# Side-chain swaps in a minibinder against an enoyl-CoA hydratase/isomerase

The surface covered by the binder comprised a largely hydrophobic β-strand, a helix bearing both nonpolar and acidic side chains, and neighbouring loops with several basic residues. It belonged to an enoyl-CoA hydratase/isomerase from the Eurotiomycetidae fungi.

Target sequence: MSKMRIPLQIPMASILYVPCHKRVKLVVFLTSTDGSKMLYTILDFPYPTIALLTGHTFGGACPFALCHDYRVMNSKRGFISMPPVNLGLHFDGIGALPRLKLGPKVARKMLLEAHRWTGKEALQDGIVDAIAEPEQMFDVSMDLAQKWAPKAKMGVYGTLRAELWGEAIKKFQRISYVHSRETSTAAKVKI

Starting minibinder, 64 residues: MLDENYESDDGKRVHAYQDGDPAVIELYEPGEDEPRIEIEVYSGNDEEGLRSIIDQAVDYWLSR

Predicted complex (target, then binder):
């Protein structure tokens, strides 16, 4: 039975488009996200969000990737895999984003079978919106950001996202807080 | 501290600087005092990742 030890240190970037009058502002996060505030900040962001999956997207990085509106994945290397079933892990809300954003068969493969997707497979299964070679991932992501940024202009993009995925947003706010407290409590008990 | 400037033959500019987190990458059209695109990069001590984003932003902007 395979288990995921500590996730590999894998570069992952987010592009968060922020329109201003004559210009564009982007926010990029490079580190693997396991903090509660990063997950809900992305879900609650009022403009389109794009995740760049440059390497492996394992474990907790999967909720982070799925929090974004769009995903661009490296076509040459890296896998997406969310193996809590292999690790005996569960927390309330772990299935919210797979259920809401993926087809039922893909969500089953992700949560119950711990499948490992390449970029090509992930595109085919609708997990990611584009794949690109590493040198083109920034360009593809900028093109996506610029294509969809106008939809945020009228000020309701975040409100409509909440209609789509508000259940997941609320669960991730609770999960991030609870997970951090439970982890801290377990560490204190071991001492 | 990071403070880099790049310019194309037609006057497009990229200014990448960092004094803590985030790093900032500013993309300018020729002759403009304000950037058309501003990128904040929260690198979390991933210096190679930050370098990669800066290089890609420079290539993106100066090649267009």
């Amino acid at each position: 039975m395979s288990k995921m030890r500590i996730p590999l240190q894998i570069p992952m970037a987010s592009i968060l488009y922020v329109p201003c009058h004559k210009r564009v502002k982007l926010v990029v996060f490079l580190t693997s996200t396991d903090g509660s505030k990063m997950l809900y900040t992305i879900l609650d962001f009022p403009y389109p969000t794009i995740a760049l999956l440059t390497g492996h997207t394992f474990g907790g990085a999967c909720p982070f990737a799925l929090c974004h509106d769009y995903r661009v994945m490296n076509s040459k290397r890296g896998f997406i895999s969310m193996p809590p079933v292999n690790l005996g892990l569960h927390f309330d809300g772990i299935g919210a984003l797979p259920r809401l954003k993926l087809g039922p068969k893909v969500a089953r493969k992700m949560l119950l079978e711990a499948h490992r997707w390449t970029g090509k497979e992930a595109l085919q299964d609708g997990i990611v919106d584009a794949i690109a070679e590493p040198e083109q991932m920034f360009d593809v992501s900028m093109d996506l950001a610029q294509k969809w940024a106008p939809k945020a202009k009228m000020g309701v993009y975040g409100t409509l996202r909440a209609e789509l995925w508000g259940e997941a947003i609320k669960k991730f706010q609770r999960i991030s807080y609870v997970h951090s407290r439970e982890t801290s409590t377990a560490a204190k008990v071991k001492i | 501290m990071l403070d880099e400037n790049y310019e194309s033959d037609d006057g497009k500019r990229v200014h990448a600087y960092q004094d803590g987190d985030p790093a900032v990458i500013e993309l300018y059209e020729p002759g403009e005092d304000e950037p058309r695109i501003e990128i904040e990069v929260y690198s979390g001590n991933d210096e190679e990742g930050l370098r990669s984003i800066i290089d890609q932003a420079v290539d993106y902007w100066l090649s267009r």

Every structure and every effect on binding described here came from computer prediction rather than measurement. All swaps were made in the binder, and each mutant was compared with the parent sequence, meaning the best design up to that point. The first parent was the starting design, which the model could not place on the target with confidence.

1. Ser43 to Ala left predicted binding essentially unchanged. The alanine, in a binder loop, only grazed target Leu30, and the swap was not kept.

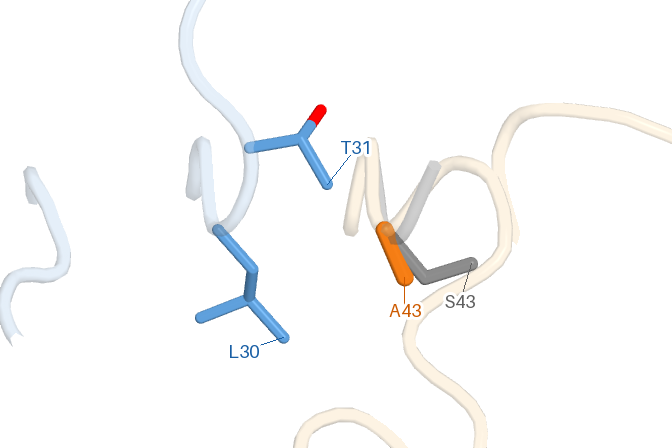
Ser43 to Ala near target Leu30 and Thr31, with the old side chain in gray, the new one in orange and target residues in blue. The close-ups each come from a single predicted structure, whose polar contacts are dashed; the text counts only contacts that most of the models share.

2. Arg36 to Lys with Glu40 to His made no appreciable difference to predicted affinity. Both sites lay in the binder's fourth strand. Like its parent, the mutant had no reliable placement, so there were no contacts to compare, and it was set aside.

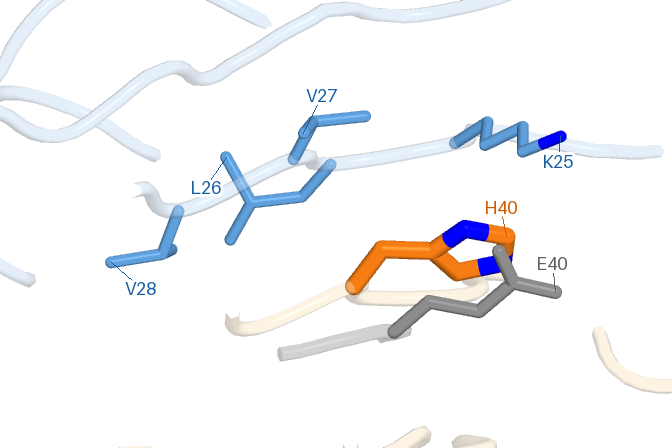
Glu40 to His, with target Lys25, Leu26, Val27 and Val28.

3. With Ile39 to Val, the design was about as likely to bind as before, by the model. The shortened fourth-strand side chain rested against target Phe138, but the starting design remained the parent sequence.

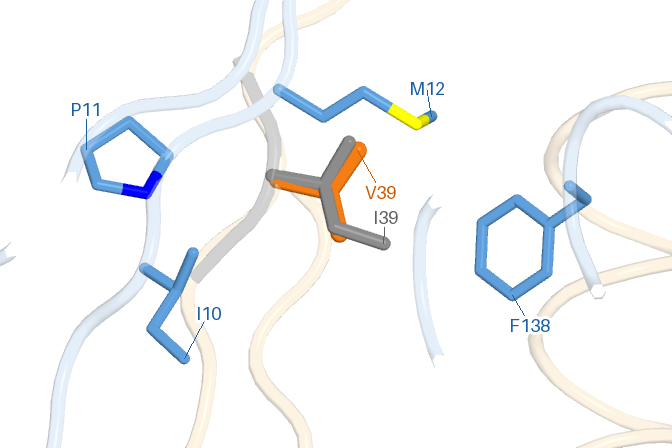
Ile39 to Val near target Ile10, Pro11, Met12 and Phe138, with the old binder overlaid on the new pose.

4. Ala57 to Ser greatly improved predicted binding, and this mutant became the parent sequence. The binder now had a defined position, with Ser57, in its helix, against target Phe138 and its fourth strand joined by backbone hydrogen bonds to target Val24, Leu26, Val28 and Leu30. The serine's own contact did not explain so large an effect from one added hydroxyl.

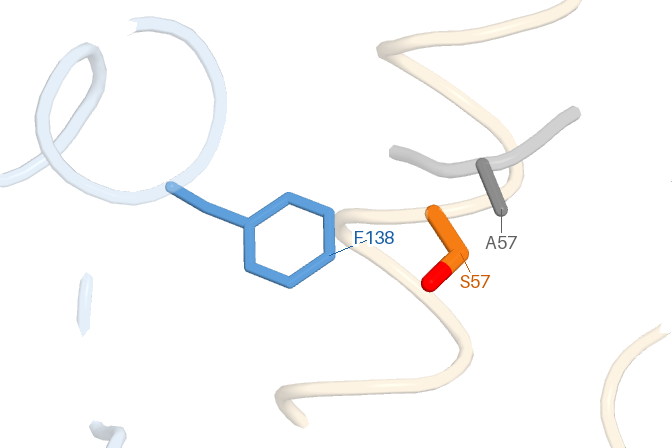
Ala57 to Ser beside target Phe138.

5. Predicted affinity decreased with Glu34 to Ile. The loop glutamate had formed a salt bridge with target Arg23, whereas isoleucine found no lasting partner. Binder Pro35, Ile37 and Glu38 also lost packing, although Ile39 gained some against target Val28. The charge pair probably helped secure the loop leading into the fourth strand.

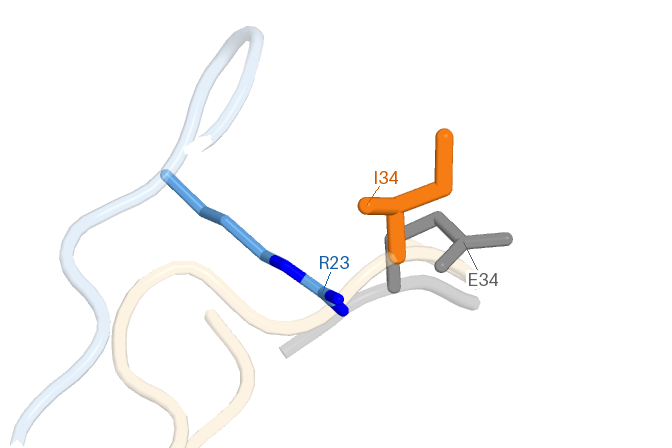
Glu34 to Ile beside target Arg23.

6. Tyr42 to Trp together with Ser52 to Tyr reduced predicted binding. In the fourth strand, tryptophan preserved the backbone hydrogen bonds and the contact with target Phe29, but not that with target Val27. In the helix, residue 52 left target Gln9 for target Thr54 and the backbone of Pro134, while binder Asp59 lost its salt bridge to target Arg5. Either larger side chain could have disturbed the fit.

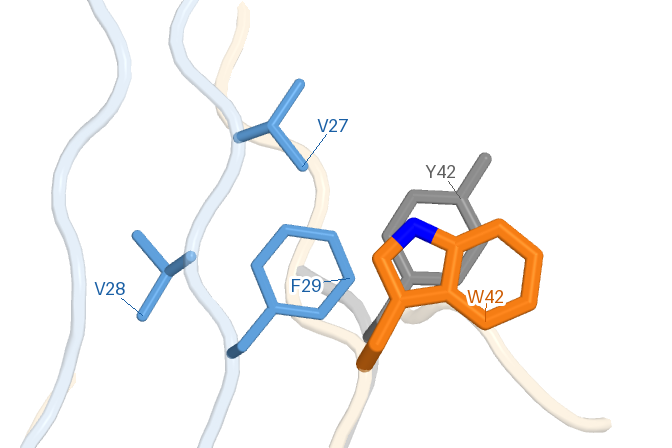
Tyr42 to Trp, with target Val27, Val28 and Phe29.

7. The Glu34 to Met mutant was less likely to bind, by the model. Methionine merely brushed target Arg23, and binder Pro35 and Glu38 again lost packing. A branched and a flexible nonpolar residue had now both fallen short, suggesting that the negative charge was what mattered here.

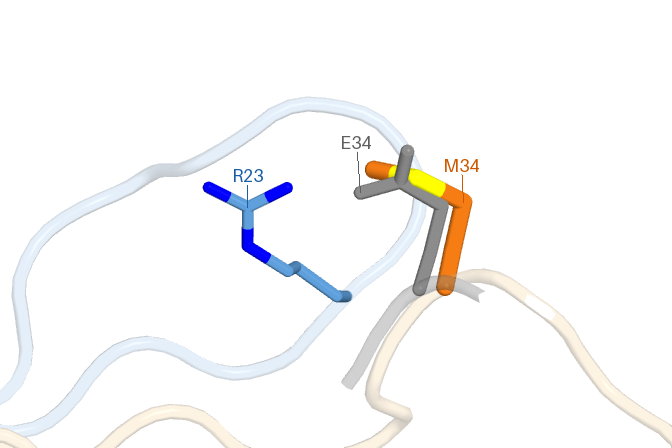
Glu34 to Met beside target Arg23.

8. Ser57 to Val and Asp59 to Trp, both in the helix, together decreased predicted affinity. Valine still met target Phe138, while tryptophan traded the salt bridge with target Arg5 for packing against target Lys3 and Ile6. Binder Tyr60 also lost its hydrogen bond to target Asp143. The new packing apparently did not repay these losses, though neither swap was tested alone.

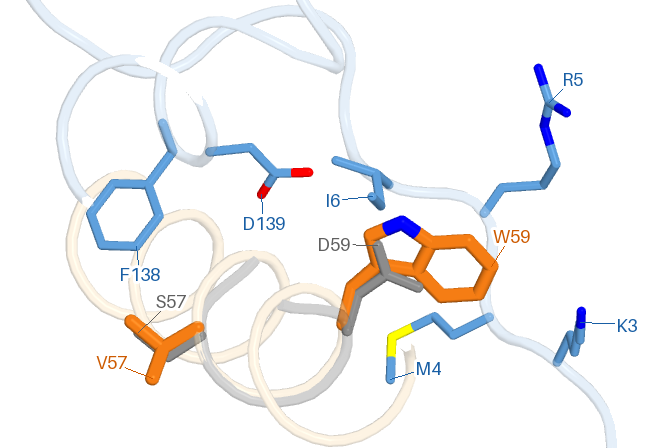
Asp59 to Trp and Ser57 to Val, with target residues including Lys3, Arg5, Ile6 and Phe138.

9. Glu40 to Ser sharply reduced predicted binding. The glutamate had lain along target Lys25 and paired with its charge, while its backbone bonded to target Leu26 and Val28. With serine, the binder could no longer be placed reliably. Since serine can make the same backbone bonds, the long acidic side chain probably helped hold the two strands in register.

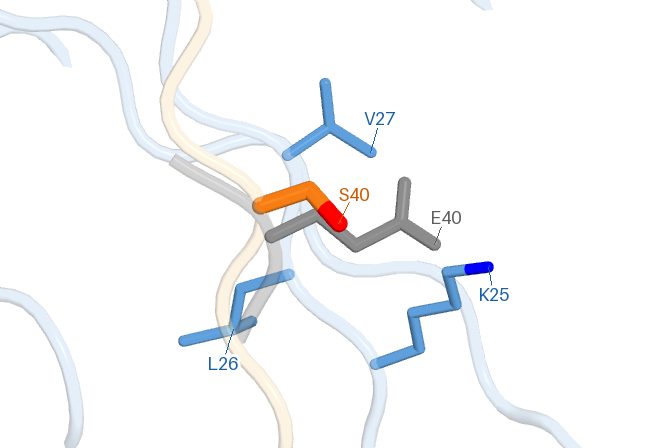
Glu40 to Ser, with target Lys25, Leu26 and Val27.

10. A large decrease in predicted affinity followed Glu40 to Tyr with Tyr42 to Ile. No dependable arrangement of the complex emerged. The swaps removed both the charge that had paired with target Lys25 and the ring that had covered target Val27 and Phe29. Tyrosine and isoleucine both favor β-strands, so that tendency alone seemed insufficient.

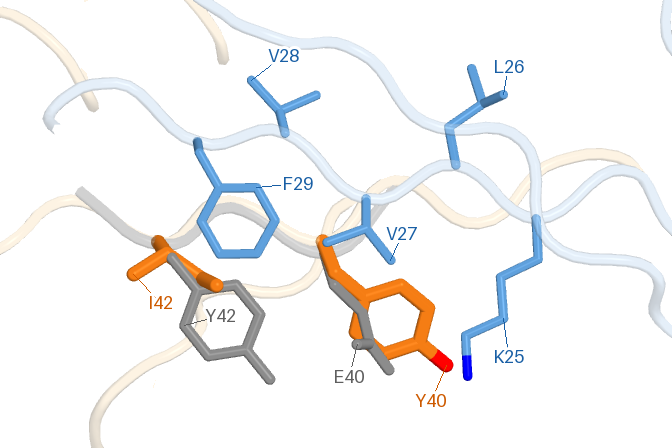
Glu40 to Tyr and Tyr42 to Ile along target Lys25 through Phe29, with the mutant overlaid on the earlier pose.

11. Glu38 to Arg reduced predicted binding. This fourth-strand glutamate had formed a salt bridge with target Arg23, packed against target Lys25 and made backbone bonds to target Val24 and Leu26. The mutant sat differently, with Arg38 bonding to the backbone of target Ala13 and Ile15. Repulsion from the two basic target residues plausibly drove the move.

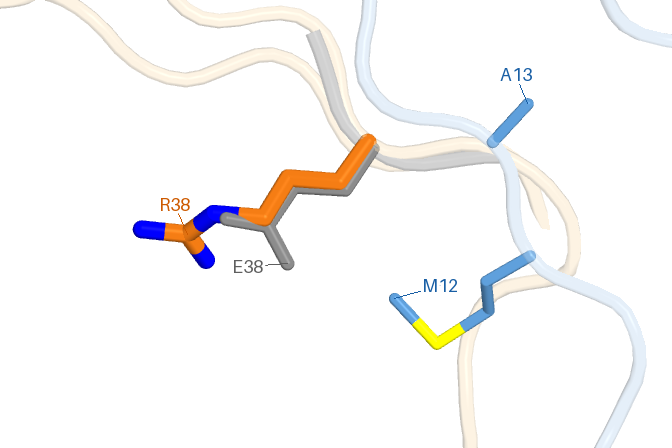
Glu38 to Arg near target Met12 and Ala13, with the old binder overlaid on the new pose.

12. Arg36 to Lys with Ser63 to Asn increased predicted affinity, and both swaps entered the parent sequence. Residue 36 kept its backbone bond to target Val24, and helix residue 63 had no persistent target contact in either form. Binder Gln56 gained a hydrogen bond to the backbone of target Leu8, while binder Ile37 and Glu38 shed some packing. These changes did not clearly account for the gain.

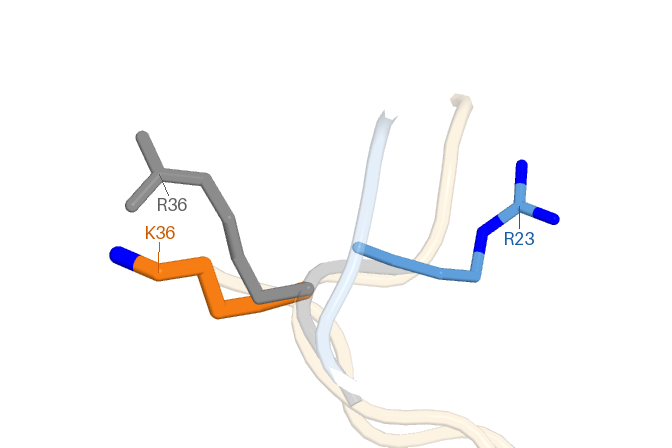
Arg36 to Lys beside target Arg23.

13. Ile39 to Leu with Gly49 to Leu made the design far less likely to bind, by the model. Ile39 had pressed against target Met142, and Gly49, in the helix, had lightly touched target Pro11 and Leu30. The mutant lacked a trustworthy placement. Leucine may have been too bulky for the glycine's space, but the altered branching at position 39 could also have contributed.

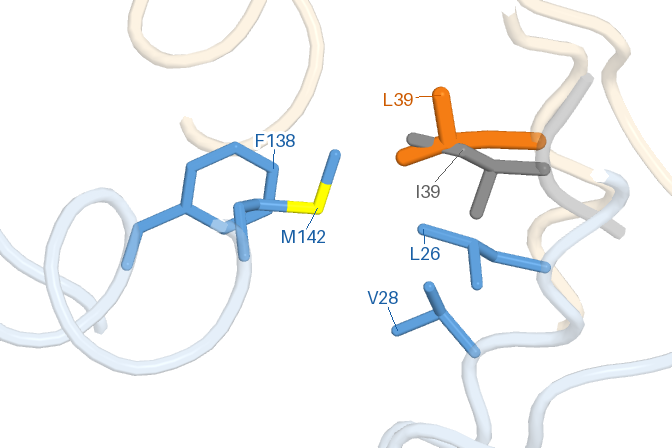
Ile39 to Leu, with target Leu26, Val28, Phe138 and Met142.

14. Ile37 to Leu combined with Tyr60 to Phe greatly reduced predicted binding. In the strand, Leu37 retained target Val24 but lost Met142. In the helix, Phe60 still lay against the target helix but lacked the hydroxyl for hydrogen bonds to target Asp143 and Gln146. Binder Ile39 also parted from target Met142. Lost polar anchoring, looser packing or both could have been responsible.

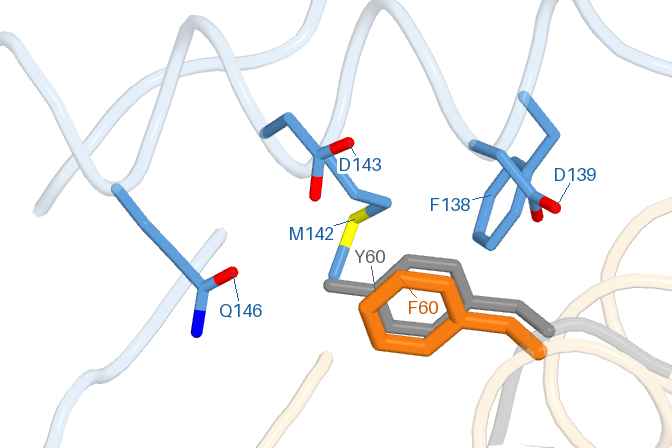
Tyr60 to Phe, with target Phe138, Asp139, Met142, Asp143 and Gln146.

15. Leu27 to Met with Gly44 to Asp improved predicted binding, and the pair was carried forward. Residue 27, in the binder's third strand, only skimmed target Met142 before and after, while the loop aspartate came just within reach of target Leu30 and Ser32. Binder Pro35, Glu38 and Ile39 gained contacts with target Arg23, Lys25 and Val28, respectively, so the benefit may have come indirectly, through better seating of the fourth strand.

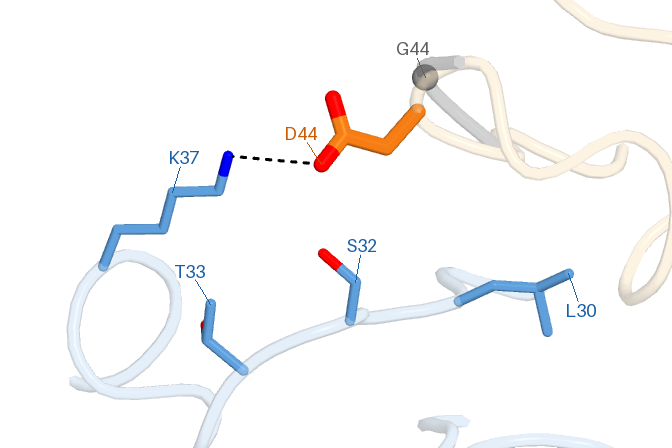
Gly44 to Asp, with target Leu30, Ser32, Thr33 and Lys37.

16. After Glu34 to Arg and Tyr42 to Leu, predicted affinity decreased steeply. The salt bridge from position 34 to target Arg23 vanished, as expected for like charges. Leu42 still touched target Val27 and Phe29 but lost the backbone bond to target Leu30. The binder shifted, and a new salt bridge from its Arg64 to target Asp139 apparently could not compensate.

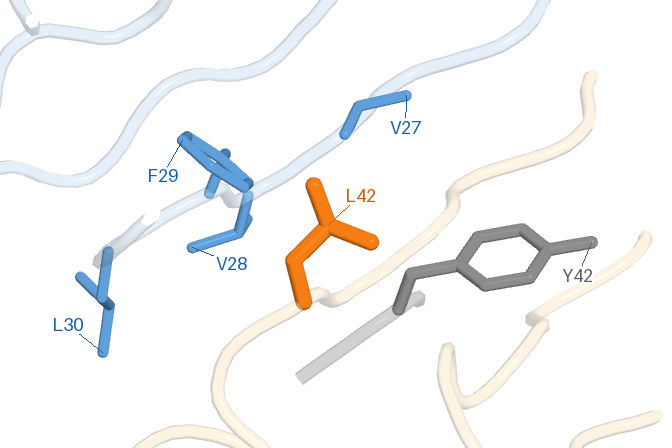
Tyr42 to Leu along target Val27 through Leu30.

17. Pro22 to Ala with Ser43 to Ala made the design more likely to bind, by the model, and both swaps were kept. Ala43 settled against target Leu30, which serine had scarcely reached, although binder Pro35, Ile39 and Val41 lost some contact with the target. Residue 22 had no stable target contact either way, but removing proline may have eased the binder's third strand. Ser43 to Ala alone had been neutral in the starting design, so neither swap could be given sole credit.

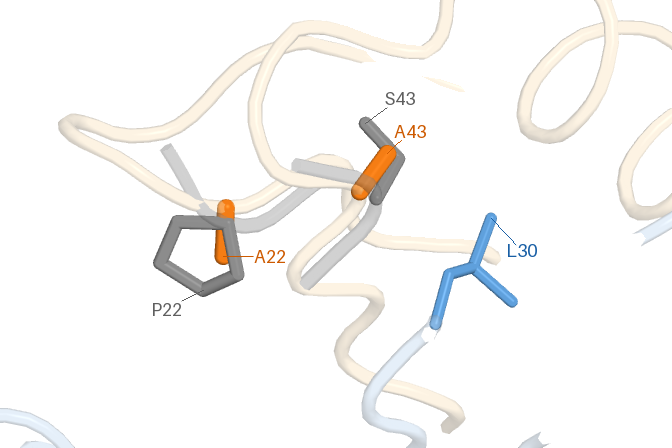
Ser43 to Ala and Pro22 to Ala, with target Leu30.

The best design overall was this last mutant, whose predicted binding was greatly improved over the start. It carried Pro22 to Ala, Leu27 to Met, Arg36 to Lys, Ser43 to Ala, Gly44 to Asp, Ala57 to Ser and Ser63 to Asn.

Final sequence: MLDENYESDDGKRVHAYQDGDAAVIEMYEPGEDEPKIEIEVYADNDEEGLRSIIDQSVDYWLNR

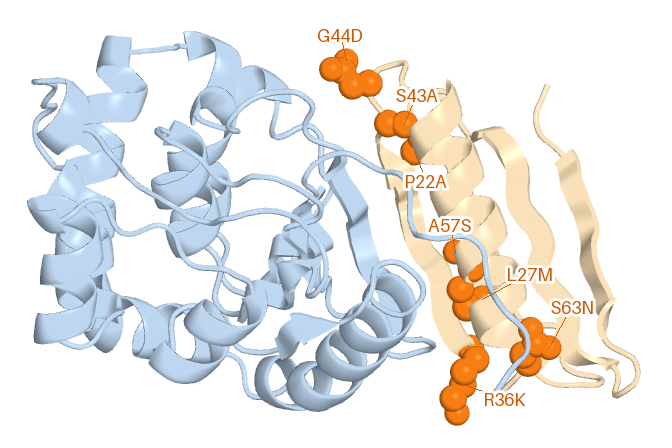
The whole final complex, with the target in pale blue, the binder in pale orange and side chains that differ from the start as orange spheres.

The predictions favored a binder that paired a strand with the target's own, through the backbone of binder positions 36, 38, 40 and 42. They favored glutamates at binder positions 34, 38 and 40, opposite target Arg23 and Lys25. This was the best-supported preference, because single swaps at each site reduced predicted binding. Nonpolar packing came from binder Ile37 and Ile39 on target Met142, binder Tyr42 on target Val27 and Phe29, and binder Ala43 on target Leu30.

On the binder's helix, the predictions favored serine over alanine at 57, which joined Ile53, Gln56 and Tyr60 around target Phe138. Polar anchors ran from binder Tyr60 to target Asp143 and Gln146, from binder Asp59 to target Arg5, and from binder Arg64 to target Asp143. The clearest thing to avoid was removing or reversing the charge of those three glutamates. On the weaker evidence of paired swaps, the predictions also disfavored bulky residues at binder positions 49, 52 and 59, leucine at 37 or 39, and replacement of the tyrosine at 42 or 60.